Let's begin with a serine, sitting just after an aspartate at the start of a helix. In acyl carrier proteins, this is the residue that usually bears the phosphopantetheine arm. Our target is the acyl carrier protein of Paenibacillus cellulosilyticus, and facing it is a 94-residue minibinder. Every structure here is a model, and every effect on binding is an estimate untested by experiment.

Here is the target: MRLDQRYKQVLDKYVKVSKVEITGSESFQDLGIDSMSSINLLVELEELLGVEVAPELLTEDTFSSVGKLWDVFAGLLQQRSLNV

And the starting binder: QKRRDFSRIELLILLFIYFYRRLVRAKRKGEGNERVQRLSKRFIELVRAFKKEYSGKQIKRFIDELFEEFKREGDEETARELYEFLEFLEREFR

The binder's first helix lies across the target's hydrophobic M36, I39 and V43, the preceding loop touches that serine, S35, and the second helix faces target E46, E52 and P55. All edits are in the binder, and each mutant is built on and compared with the best so far, the working design.

## Mutant 1

We start with R22M and R42E. The predicted outcome is a large loss of affinity. Binder R22, on helix 1, makes a salt bridge to target E47, and R42, on helix 2, makes one to target E46. The mutant cannot be placed reliably, but removing positive charges and adding a negative one probably suits this acidic patch poorly.

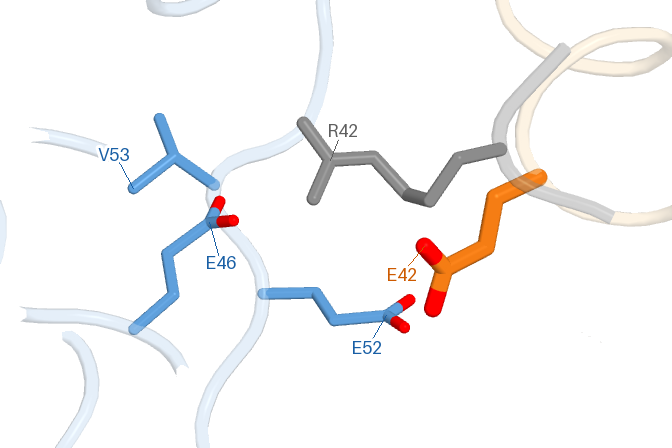
R42E overlaid on the earlier pose, with the old side chain gray, the new one orange, and target E46, E52 and V53 blue. Here and below, any dashes link polar atoms that lie close in one sampled model; the text counts only contacts that most of the models share.

## Mutant 2

Modeling suggests that with L11V and R42W the binder loses affinity. Its L11, on helix 1, rests against target T59 and F63. Valine is shorter, and tryptophan cannot reproduce arginine's salt bridge, but without a trustworthy pose the cause stays open.

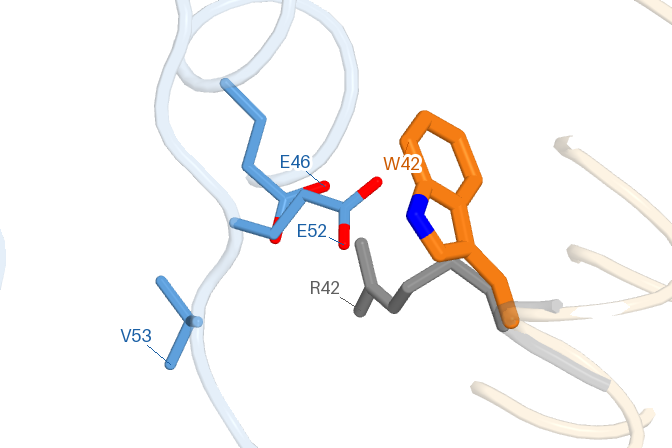
R42W overlaid on the earlier pose, near target E46, E52 and V53.

## Mutant 3

The likely effect of L12M and R42Y is weaker predicted binding. Binder L12, on helix 1, touches target P55, and where its replacement sits is uncertain. The shared feature so far is losing R42, suggesting that its charge and its hydrogen bond to the target's V53 backbone matter. We keep the starting design.

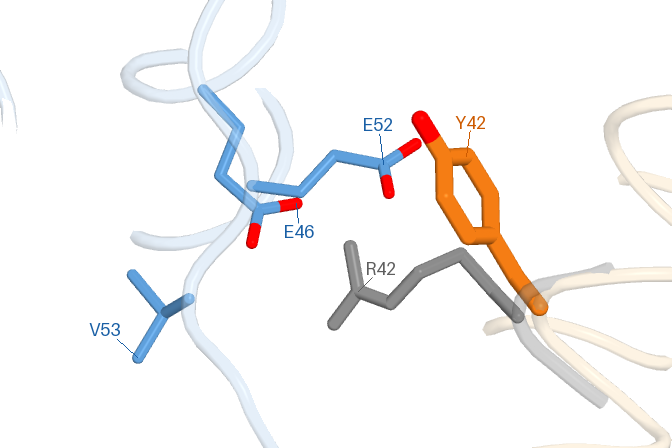
R42Y superimposed on the earlier pose, beside target E46, E52 and V53.

## Mutant 4

For F6Y with L14Y, the prediction is a large gain of affinity. In the binder's loop, F6 touched only target S35. Y6 also reaches target Q29, D34, S38 and F63, and hydrogen-bonds to S38 and the backbone of I33, D34 and S35. On helix 1, Y14 keeps leucine's contact with target M36 and adds S35 and I39.

A ring carrying a hydroxyl seems well suited to this partly polar corner, though we cannot divide the credit between the tyrosines. Both enter the working design.

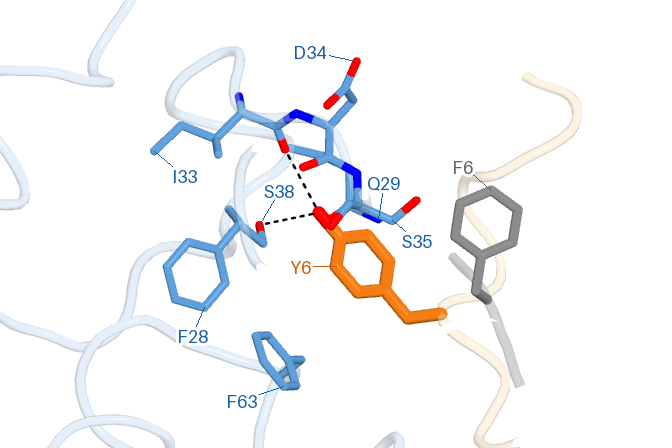
F6Y among target F28, Q29, I33, D34, S35, S38 and F63.

## Mutant 5

With L15F and E77P, modeling suggests the binder loses affinity. Its L15, on helix 1, lies against target I39 and L58, and phenylalanine adds target L42 and V43. Binder position 77 makes no lasting contact either way. The ring may crowd the interface, or proline may disturb helix 4.

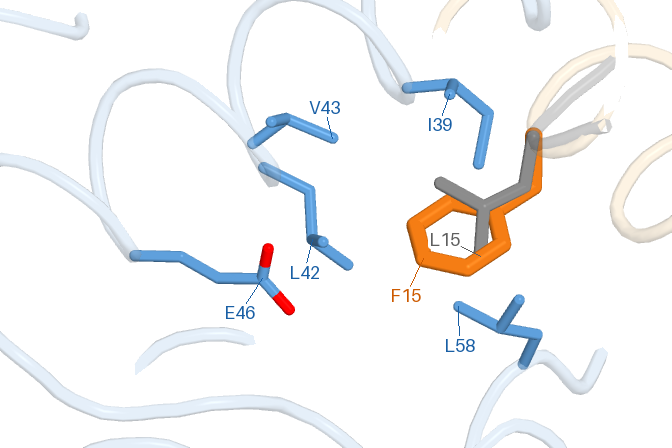
L15F with target I39, L42, V43, E46 and L58.

## Mutant 6

The expected effect of D5G and A49V is stronger binding. Binder D5 had no stable partner, while G5 grazes target S35. On helix 2, valine meets target P55, as alanine did. Glycine may free the loop and remove an unwelcome negative charge, or valine may cover the proline better, but the contacts don't settle it. We carry both forward.

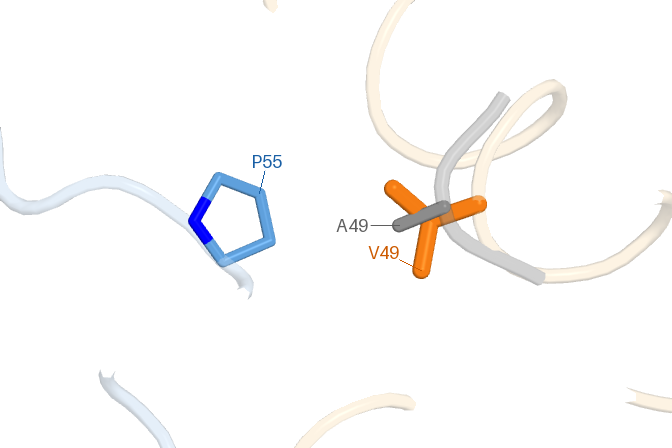
A49V beside target P55.

## Mutant 7

Take E45H and K52R. The predicted outcome is a gain of affinity. Neither of these helix 2 positions engaged the target steadily in the working design. Now H45 rests on target P55 and hydrogen-bonds to E56, while R52 forms a salt bridge with that same glutamate. Better charge matching is a plausible reason, and both edits stay.

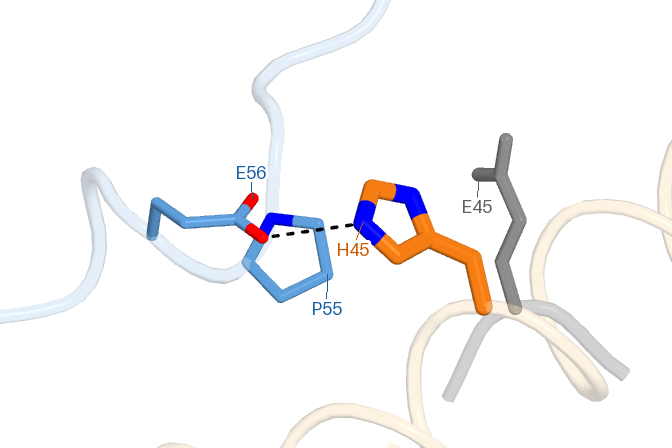
E45H beside target P55 and E56.

## Mutant 8

Modeling suggests that L15F and Y18K cost the binder affinity. Its F15 trades target I39 for L42 and V43. Nearby on helix 1, Y18 hydrogen-bonded to target E47, whereas K18 bonds to N40. Notice that adding a positive charge near an acid does not guarantee a salt bridge.

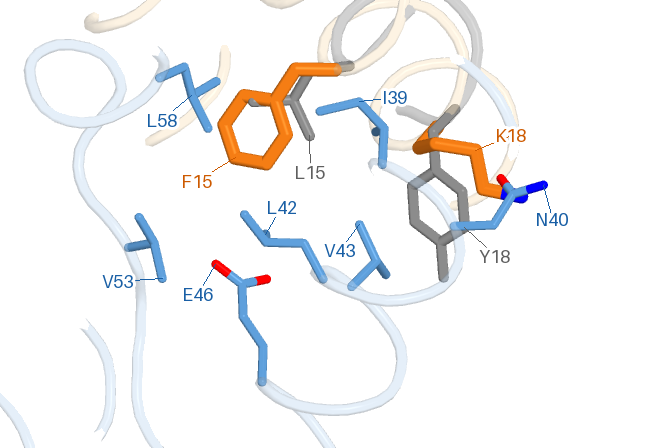
L15F and Y18K with target I39, N40, L42, V43 and L58.

## Mutant 9

R4N and T78E are expected to weaken binding. In the binder's loop, asparagine replaces arginine's salt bridge to target D34 with glancing contacts. On helix 4, T78 leaned on target M36, and glutamate lets go. Either loss could matter, as could making the binder more negative against an acidic target.

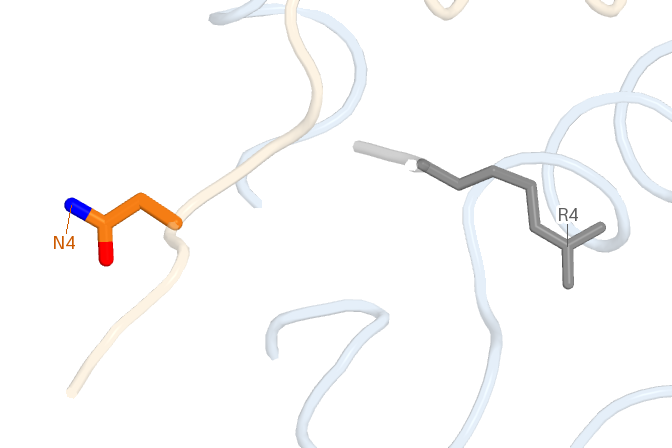
R4N with the old binder overlaid on the new pose and no target residue close enough to draw.

## Mutant 10

Now pair R4N with L15F, and the prediction is a loss of affinity. The bridge to target D34 goes again, and binder F15 leaves target I39 for V43. L15F has now fared worse with three different partners, which suggests that leucine fits better, although the edit is never tested alone.

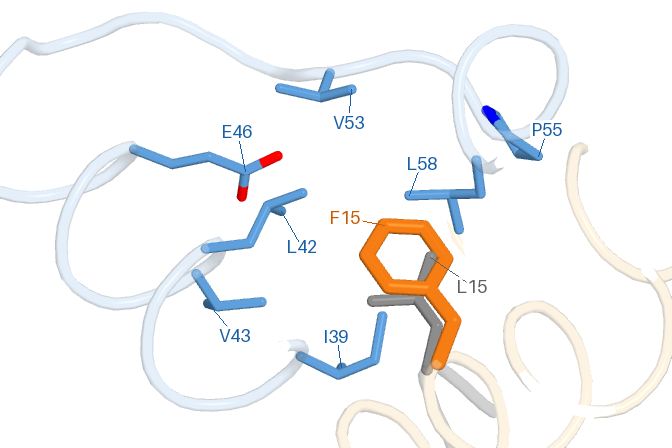
L15F amid target I39, L42, V43, P55 and L58.

## Mutant 11

With R42K and T78I, the modeled binder loses affinity. Its I78 still touches target M36. But where R42 bridged target E46 and E52 and bonded to the V53 backbone, K42 merely brushes E52. Charge alone seems insufficient here, perhaps because arginine's broad guanidinium group can serve several partners at once.

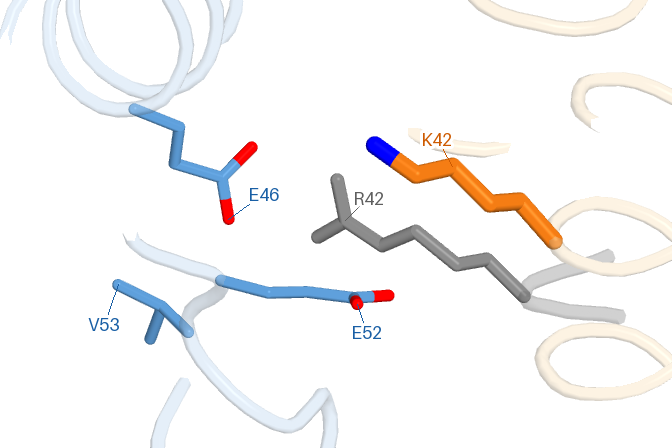
R42K facing target E46, E52 and V53.

## Mutant 12

The expected effect of R38H and T78E is much weaker binding. On binder helix 2, the salt bridge from R38 to target E52 becomes a hydrogen bond, while E78 again abandons target M36. The binder's loop loses contacts too. Both edits shift the charge in the negative direction, which may contribute.

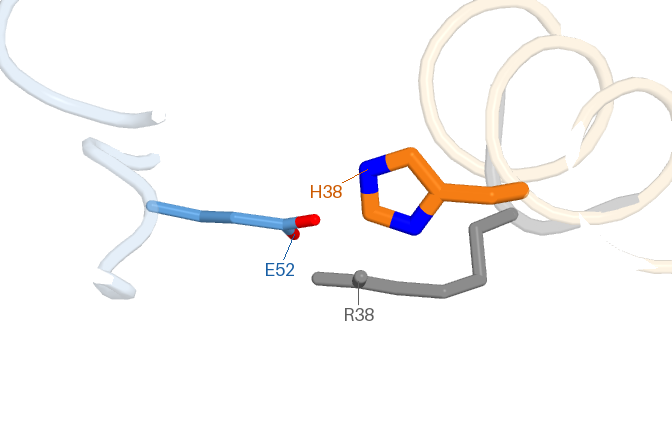
R38H beside target E52.

## Mutant 13

For L11G with R38H, the predicted outcome is essentially no change in affinity. Binder L11 was nestled against target I39, L58, T59 and F63. Glycine only skims I39 and F63, and H38 hardly reaches target E52. Binder R8 picks up contacts with target L58, T59 and E60, which may compensate. The working design stays as it is.

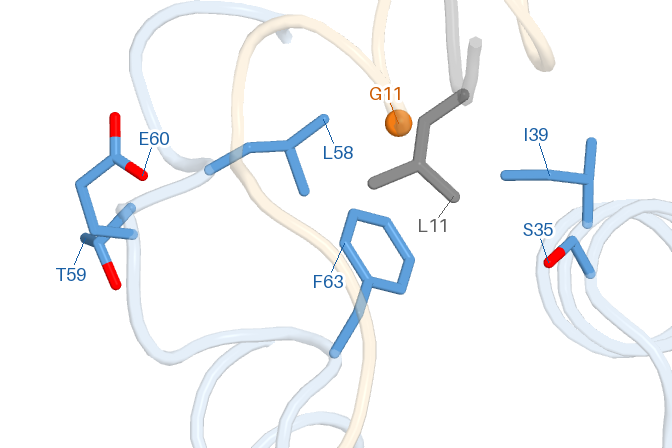
L11G with target S35, I39, L58, T59, E60 and F63.

## Mutant 14

Modeling suggests that with Y14V and H45F the binder loses a great deal of affinity. V14 keeps target M36 and I39 but no longer reaches S35. F45 lies against target P55 and E56 without histidine's hydrogen bond. Purely hydrophobic side chains appear inadequate at one or both positions.

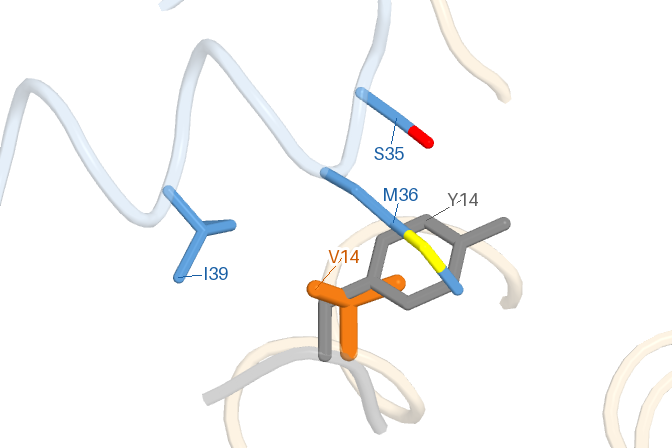
Y14V against target S35, M36 and I39.

## Mutant 15

L11F and V49I are expected to make binding weaker. Binder F11 gains target S35 but gives up L58 and T59, while I49 touches target E56 as well as P55. Binder Y6 loses its hydrogen bonds to the target's D34 and S35 backbone, so the extra bulk may be displacing the loop.

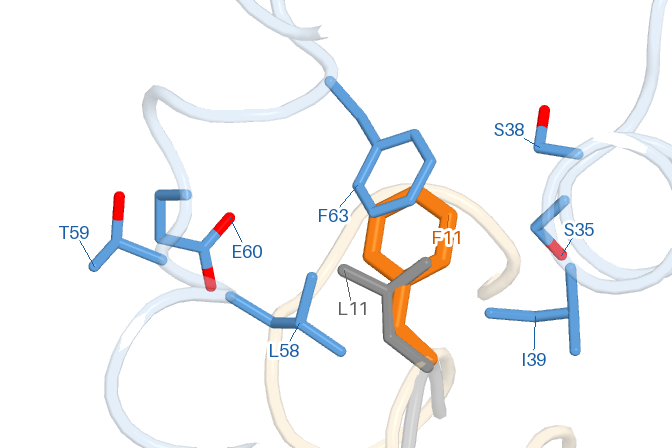
L11F among target S35, I39, L58, T59 and F63.

## Mutant 16

Consider Y18K and R21D, for which we get a predicted loss of affinity. Binder K18 again bonds to target N40 instead of E47. On the same helix, R21 only grazed target M36, and aspartate finds no steady partner. The lost tyrosine bond or the new negative charge could be responsible.

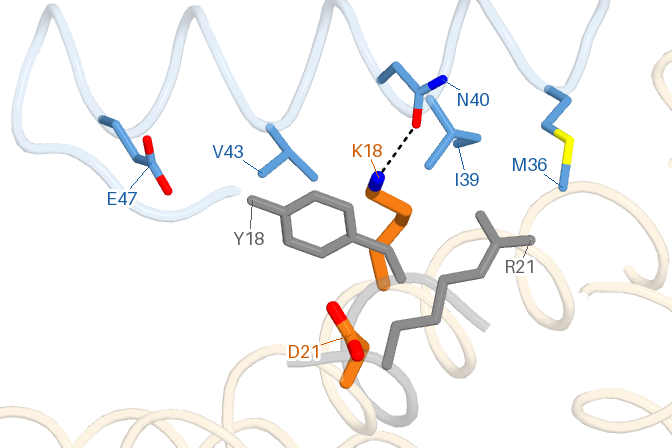
Y18K and R21D with target M36, I39, N40, V43 and E47.

## Mutant 17

Modeling suggests that with Y18M and V49H the binder roughly retains its affinity. M18 exchanges target V43 and E47 for M36, I39 and N40, and H49 touches target P55 and E56. New packing may offset the lost hydrogen bonds, so tyrosine seems replaceable at binder position 18. Neither edit is kept.

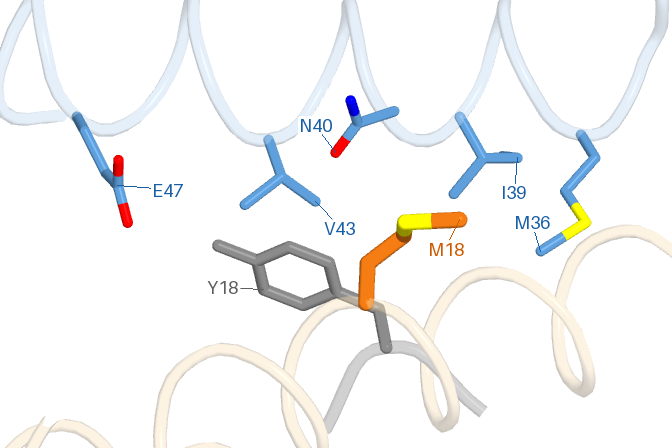
Y18M with target M36, I39, N40, V43 and E47.

## Mutant 18

The expected effect of L12D and Y14R is far weaker binding. Binder L12 covered target P55 and L58, and Y14 covered target S35, M36 and I39. No dependable pose emerges, but burying charges against these mostly nonpolar surfaces would probably be costly, since they must shed water without gaining a partner.

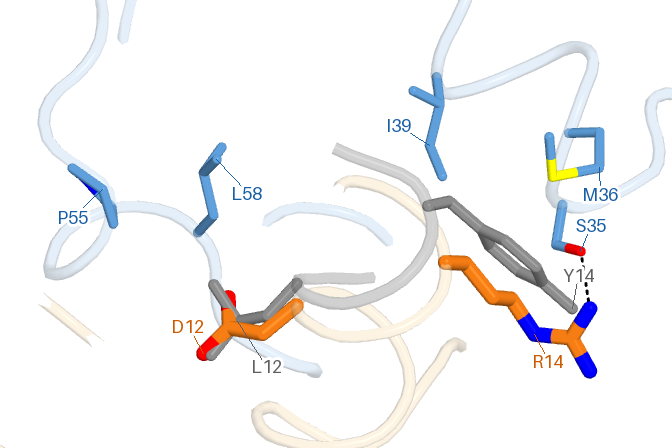
L12D and Y14R with target S35, M36, I39, P55 and L58.

## Mutant 19

For Y6L and L11R, the prediction is a large loss of affinity. Binder L6 touches only target S35, with all of tyrosine's hydrogen bonds gone, and R11 retains only target F63. Since glycine was tolerated at position 11, the missing tyrosine or the intruding charge seems a likelier cause than lost leucine packing.

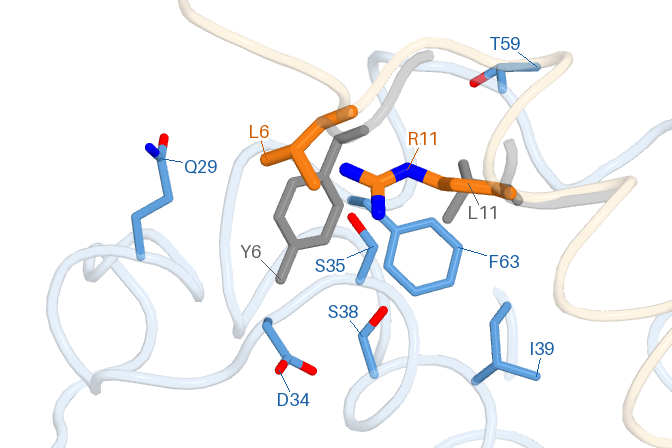
Y6L and L11R among target Q29, D34, S35, S38, I39, T59 and F63.

## What the target wants

The best design overall is mutant 7, carrying D5G, F6Y, L14Y, E45H, A49V and K52R, and it is predicted to bind far better than the start.

Here is its sequence: QKRRGYSRIELLIYLFIYFYRRLVRAKRKGEGNERVQRLSKRFIHLVRVFKREYSGKQIKRFIDELFEEFKREGDEETARELYEFLEFLEREFR

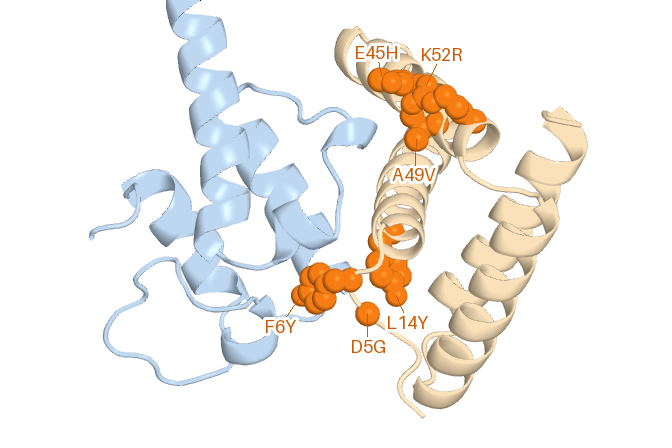
The whole final complex, target pale blue and binder pale orange, with side chains that differ from the start as orange spheres.

The edits came in pairs, so advice about single positions is inference. Around the target's S35, the predictions favor tyrosines at binder positions 6 and 14, one hydrogen-bonding to the target backbone and S38, the other covering M36 and I39. Beside them, binder G5 adds a backbone hydrogen bond and R4 pairs with target D34.

Across the hydrophobic middle, they favor leucines at binder positions 12 and 15, with V49 on target P55. Positions 11 and 18 look more forgiving, though mutants with a charge at either fare worse.

Along the acidic edge, they favor arginine, most clearly binder R42 against target E46 and E52. Binder R22 and R38 add bridges to target E47 and E52, and binder H45 and R52 share target E56.

What the predictions discourage is replacing binder R42, even with lysine, putting phenylalanine at 11 or 15, burying charges at 12 and 14, and bringing more acidic side chains toward an already acidic target.